Edits to a minibinder against a Corynebacterium Pleckstrin homology domain-containing protein

The target was a bacterial Pleckstrin homology domain-containing protein from Corynebacterium.

Target sequence: MAELKITEQRVTVELDWWEKVVARRSHLTVPRRAIQAVTLVDDACTAVGEGRRVSATRVRGLTYTGTITTEDGSRSSSFVACHGRGPGIVLELKDVTLDRIVISTAAAHRYAALLNPA

Starting binder sequence: SDPIDDAVKLFLRALDYAIEELKKKKDGISDEEEKEFFKKSKKDFLKNFPKEIQEKFEKRLEEILKNN

The two are predicted to dock like this:
């Protein structure tokens, strides 16, 4: 399951060995300031929504991992790493080439607290 | 298509790639090292899924490996 490494300057999505293979990348790092919104979700794979696979693998009901886009006018790009029907976190981004990150994680509340300190 | 069958195929394709990368880094590996890598990789892959799915995956994987 993917993990977030959160510093004052950066957020890195660290992938499991098989996620790296199917997503064709070793990790994903964004500036912390690029994060505009953090949303906790009960089912990360449902929160992904509709999209076209760019470099992603989907096994229905089991995993959706990689990069997807929508083509509804302004081509939005999302990185997803979701598995099963478990909770997760959605990060909405600006000023970077990626608009959204969606991951499955049991640590979603902890990550949200780290990204939005009191 | 059957999601379990698709998941087994995904795992086996990803594992083949990972084993080839490991062999290049270590200039070959023993049969025992490969068996341990297989066991660990399967555990790491399956830990993200419910137990029912893990059991179905294991059964299907065994069937595929027996038919070779």

All structures and effects on binding were computed rather than measured, and are best read as plausible estimates.

1. Leu10→Gln, applied to the starting design, yielded a much looser predicted binder. Leu10, in the binder's first helix, had rested against target Val22 and Thr57, whereas the variant could not be placed reliably on the target. A polar amide probably suited this largely nonpolar contact poorly.

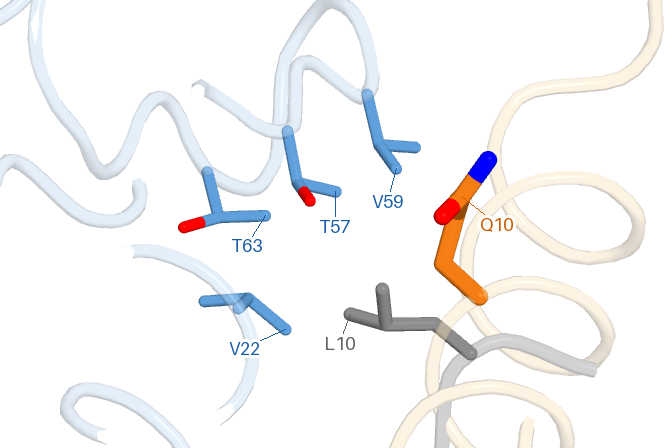
Leu10→Gln, with the old side chain in gray, the new one in orange, and target Val22, Thr57, Val59 and Thr63 in blue. The close-ups each come from a single predicted structure, whose polar contacts are dashed; the discussion ignores those that don't recur across predictions.

2. Phe45→Leu likely made the binder looser than the starting design. Phe45, in the second helix, had lain against target Trp18, and no dependable binding arrangement emerged with leucine. Since both are hydrophobic, the size or flat face of the ring may have mattered.

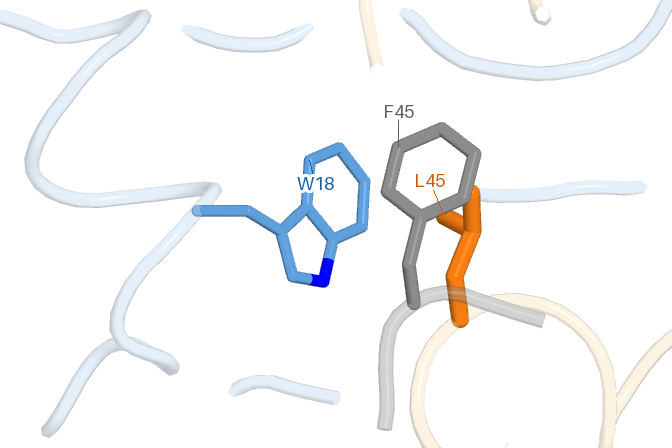
Phe45→Leu beside target Trp18.

3. The Ala7→Asp/Leu10→Ile variant's affinity was estimated to be far below that of the starting design. Ala7, in the first helix, had only grazed target Val59 and Leu62, and the variant's placement was uncertain. A charge beside those nonpolar residues could have been responsible, as could a differently branched side chain against target Val22 and Thr57.

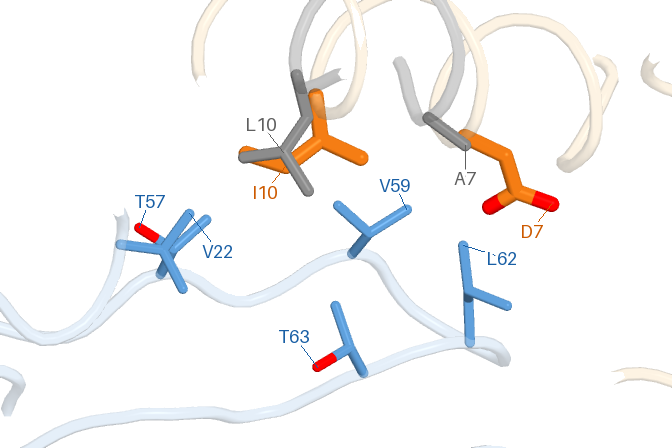
Ala7→Asp/Leu10→Ile with target Val22, Thr57, Val59 and Leu62.

4. When Leu10→Arg was applied, predicted binding fell sharply from that of the starting design. As with glutamine, no trustworthy complex resulted. Both results suggested that target Val22 and Thr57 favored a nonpolar partner.

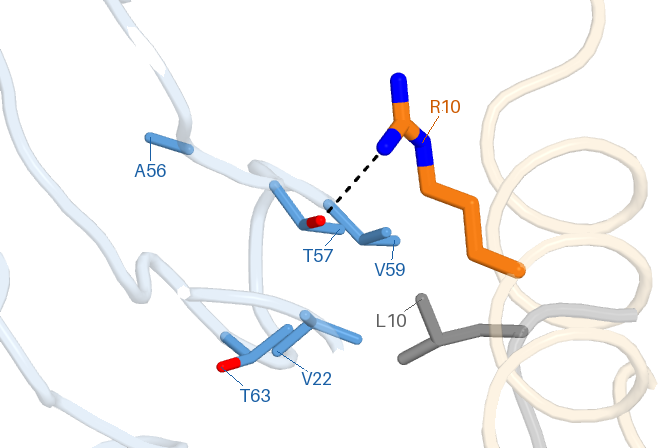
Leu10→Arg with target Val22, Ala56, Thr57 and Val59.

5. With Ala14→Pro/Leu15→Ile/Glu33→Lys, the binder likely ranked far below the starting design. Ala14 had touched target Trp17 and Val21, Leu15 had touched the same tryptophan, and Glu33 in the second helix had no lasting contact. The variant's binding mode was unresolved. Proline may have disrupted the first helix, although its effect was not isolated.

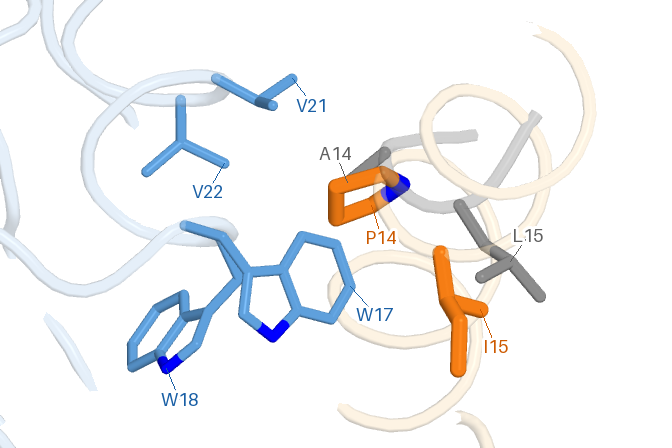
Ala14→Pro/Leu15→Ile with target Trp17, Trp18, Val21 and Val22.

6. The predicted outcome of Ala14→Leu was a loss of binding relative to the starting design. Alanine's methyl group had fitted against target Trp17 and Val21, while leucine gave no well-defined complex. There was probably too little room for the larger side chain.

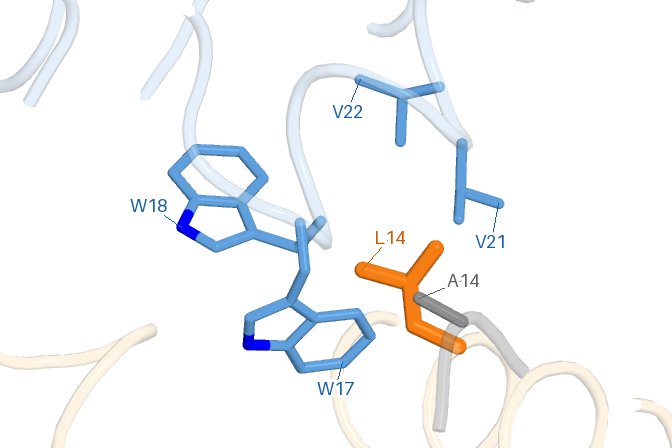
Ala14→Leu with target Trp17, Trp18, Val21 and Val22.

7. Ala7→Leu yielded a much tighter predicted binder than the starting design. Where alanine had scarcely reached target Val59 and Leu62, leucine settled against both, and binder Leu10 gained contact with target Trp18. The longer side chain apparently filled a hydrophobic gap. This variant became the best design so far.

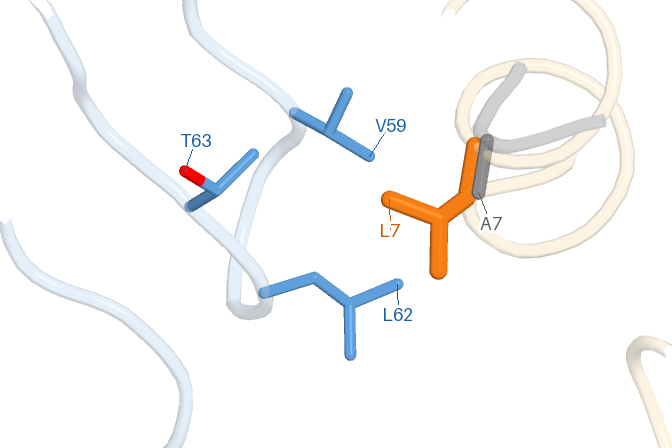
Ala7→Leu with target Val59, Leu62 and Thr63.

8. Lys47→Glu/Asn48→Ser likely made the binder tighter than the best design so far. In the second helix, position 47 had no persistent target contact before or after. Ser48 kept asparagine's hydrogen bond to the target Met1 backbone and its contact with target His83, but no longer leaned on target Met1 or Trp18. Meanwhile, binder Phe49 reached target Trp18, and binder Pro3 reached target Leu62. The smaller serine may have allowed closer seating, though the edits were not separated. Both were carried forward with Leu7.

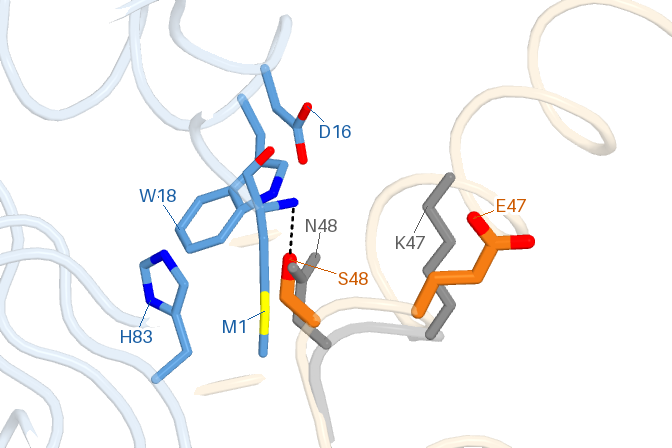
Lys47→Glu/Asn48→Ser with target Met1, Asp16, Trp18 and His83.

9. The Ser48→Asp variant's affinity was estimated to be far lower than that of the best design so far. Aspartate retained the hydrogen bond to target Met1 but put a negative charge near target Asp16, probably causing repulsion. Binder Leu10 also parted from target Val22, and binder Phe49 from target Trp18 and Thr63.

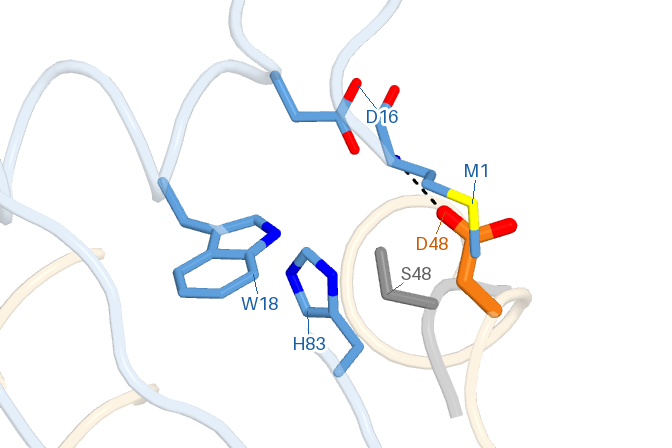
Ser48→Asp with target Met1, Asp16, Trp18 and His83.

10. When Ile19→Leu/Asp27→Gly/Ser48→Asn was applied to the best design so far, predicted binding went down. Position 19 in the first helix and position 27 in a loop made no consistent target contact in either form. Asn48 again lay against target Met1 and Trp18, while binder Phe49 lost that tryptophan. This fitted a preference for serine, although indirect effects of the other edits remained possible.

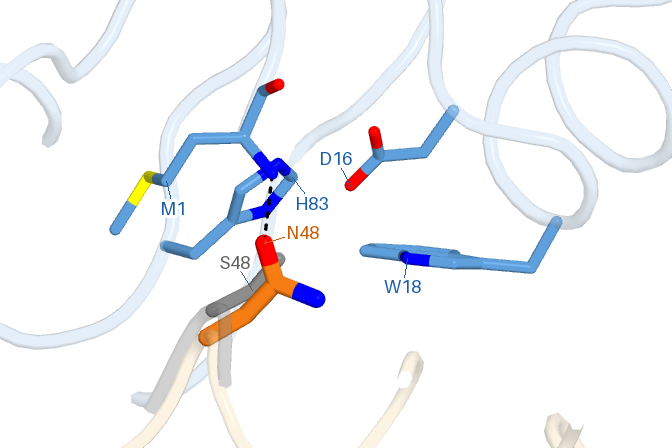
Ser48→Asn with target Met1, Asp16, Trp18 and His83.

11. With Phe49→Val, the binder likely ranked far below the best design so far. From the loop after the second helix, Phe49 had bridged target Trp18, Leu62, Thr63 and His83. Valine held none of these contacts, presumably because it was too short, and a new contact between binder Ser48 and target Trp18 did not compensate.

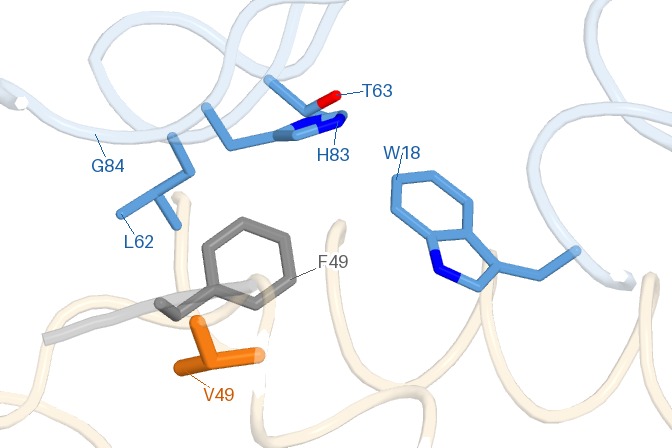
Phe49→Val with target Trp18, Leu62, Thr63 and His83.

12. The computed outcome of Ser48→Gln was a large loss of binding against the best design so far. Glutamine exchanged the hydrogen bond to the target Met1 backbone for one to target His83, and pressed against target Met1 and Trp18. Binder Pro3 lost target Leu62, binder Phe49 lost target Trp18, and the backbone hydrogen bond from binder Ser41 to target Trp17 disappeared. The longer side chain seemingly gained local contacts at the expense of the wider interface.

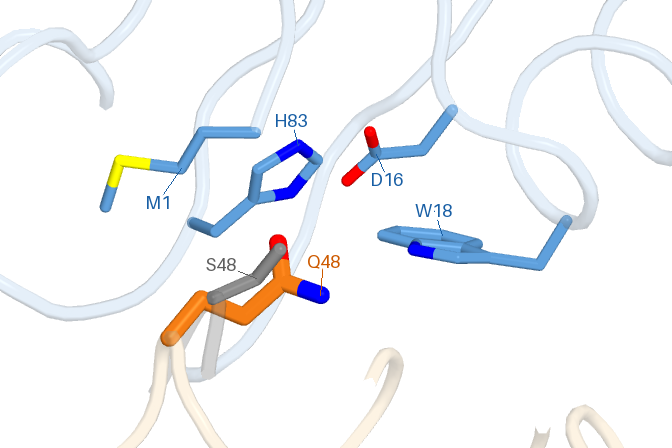
Ser48→Gln with target Met1, Asp16, Trp18 and His83.

13. Pro3→Phe yielded a looser predicted binder than the best design so far. Proline, at the start of the first helix, had sat against target Leu62, whereas phenylalanine met target Arg60 instead. The compact nonpolar contact was probably worth more than its replacement.

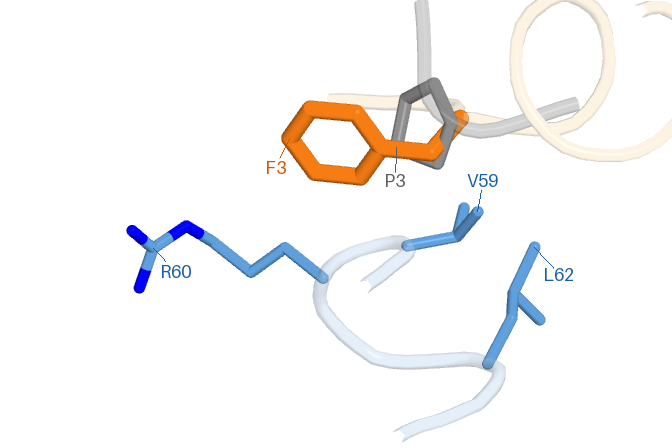
Pro3→Phe with target Val59, Arg60 and Leu62.

14. Ile4→Trp/Ala18→Leu/Ser48→Gln likely made the binder much looser than the best design so far. In the first helix, Trp4 engaged target Leu62 more fully than isoleucine had, and Leu18 kept alanine's contact with target Trp17. Gln48 lacked the hydrogen bond to target Met1, and the losses at binder Pro3, Ser41 and Phe49 in variant 12 recurred. Glutamine alone had been enough for a large predicted drop, leaving the other edits' effects unclear.

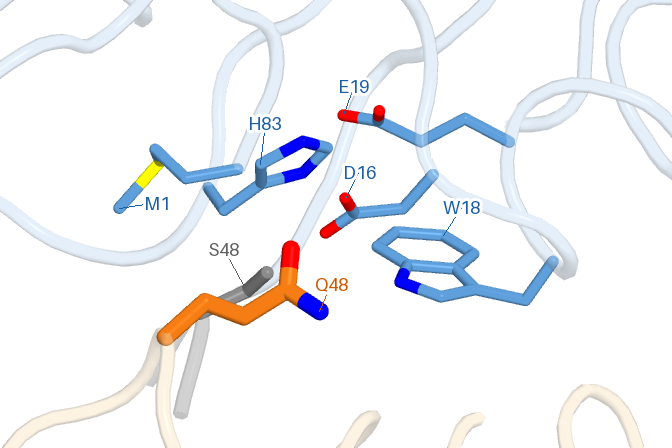
Ser48→Gln with target Met1, Asp16, Trp18, Glu19 and His83.

15. The Ala14→Val variant's affinity was estimated to be lower than that of the best design so far. Valine added target Trp18 to alanine's contacts with target Trp17 and Val21. However, binder Leu10 left target Val22, and target Trp17 lost both its contact with binder Leu15 and its hydrogen bond with binder Ser41. As with leucine here, the extra bulk probably prevented a close fit.

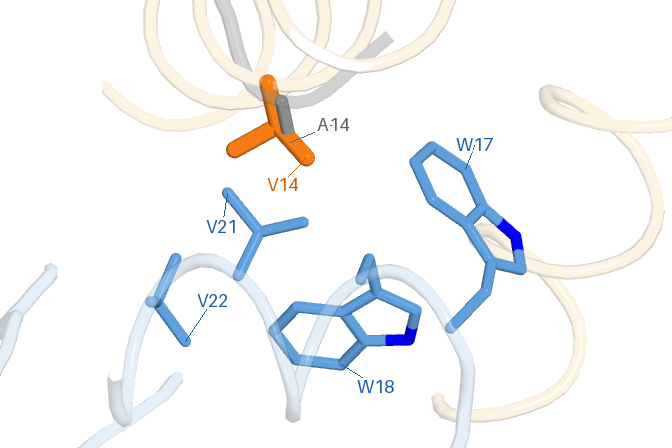
Ala14→Val with target Trp17, Trp18, Val21 and Val22.

16. When Ala18→Val was applied to the best design so far, predicted binding stayed about flat. Both side chains touched target Trp17, so this position seemed to accept modest extra bulk without benefit. The edit was not kept.

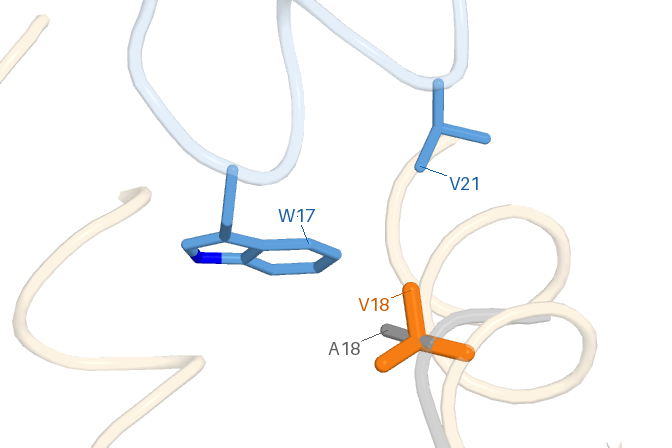
Ala18→Val with target Trp17 and Val21.

17. With Leu15→Ala/Ala18→His/Leu22→Glu, the binder likely ranked above the best design so far. All three edits lay in the first helix. Ala15 only brushed target Trp17, His18 maintained contact with it, and position 22 had no stable target contact before or after. The histidine ring may have suited the tryptophan, but the contacts did not clearly explain the gain or single out an edit. All three were kept.

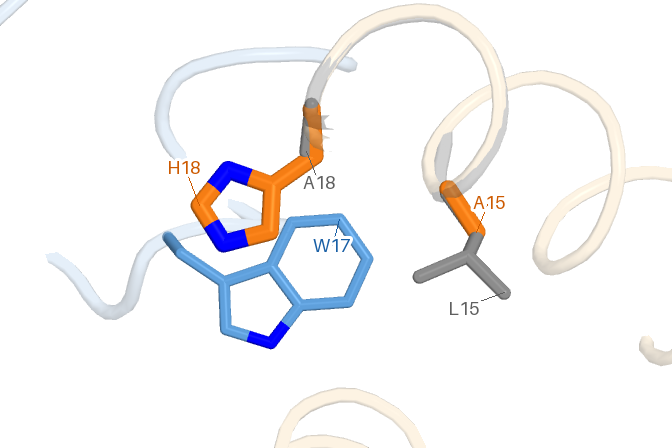
Leu15→Ala/Ala18→His beside target Trp17.

Variant 17 was the best design overall and was predicted to bind far better than the starting design. It carried Ala7→Leu/Leu15→Ala/Ala18→His/Leu22→Glu/Lys47→Glu/Asn48→Ser.

Final binder sequence: SDPIDDLVKLFLRAADYHIEEEKKKKDGISDEEEKEFFKKSKKDFLESFPKEIQEKFEKRLEEILKNN

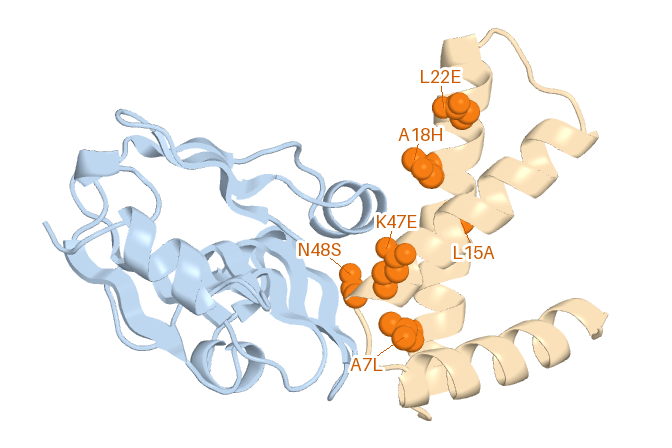
The final complex, with the target in pale blue, the binder in pale orange, and side chains that differ from the start as orange spheres.

The predictions favored a hydrophobic face on the binder's first helix, with leucine at position 7 against target Val59 and Leu62, and leucine at position 10 against target Val22 and Thr57. They preferred compact residues on either side: proline at position 3 against target Leu62, and alanine at position 14 against target Trp17 and Val21. Position 18 was more tolerant, accepting alanine, valine or, alongside other edits, histidine. Further along the binder, they favored phenylalanine at positions 45 and 49 around target Trp18, and a small serine at position 48 hydrogen-bonded to the target Met1 backbone.

The predictions disfavored polar or charged residues at binder position 10, added bulk at positions 3 and 14, and smaller aliphatic replacements for Phe45 or Phe49. At position 48, they disfavored both longer side chains and a negative charge near target Asp16.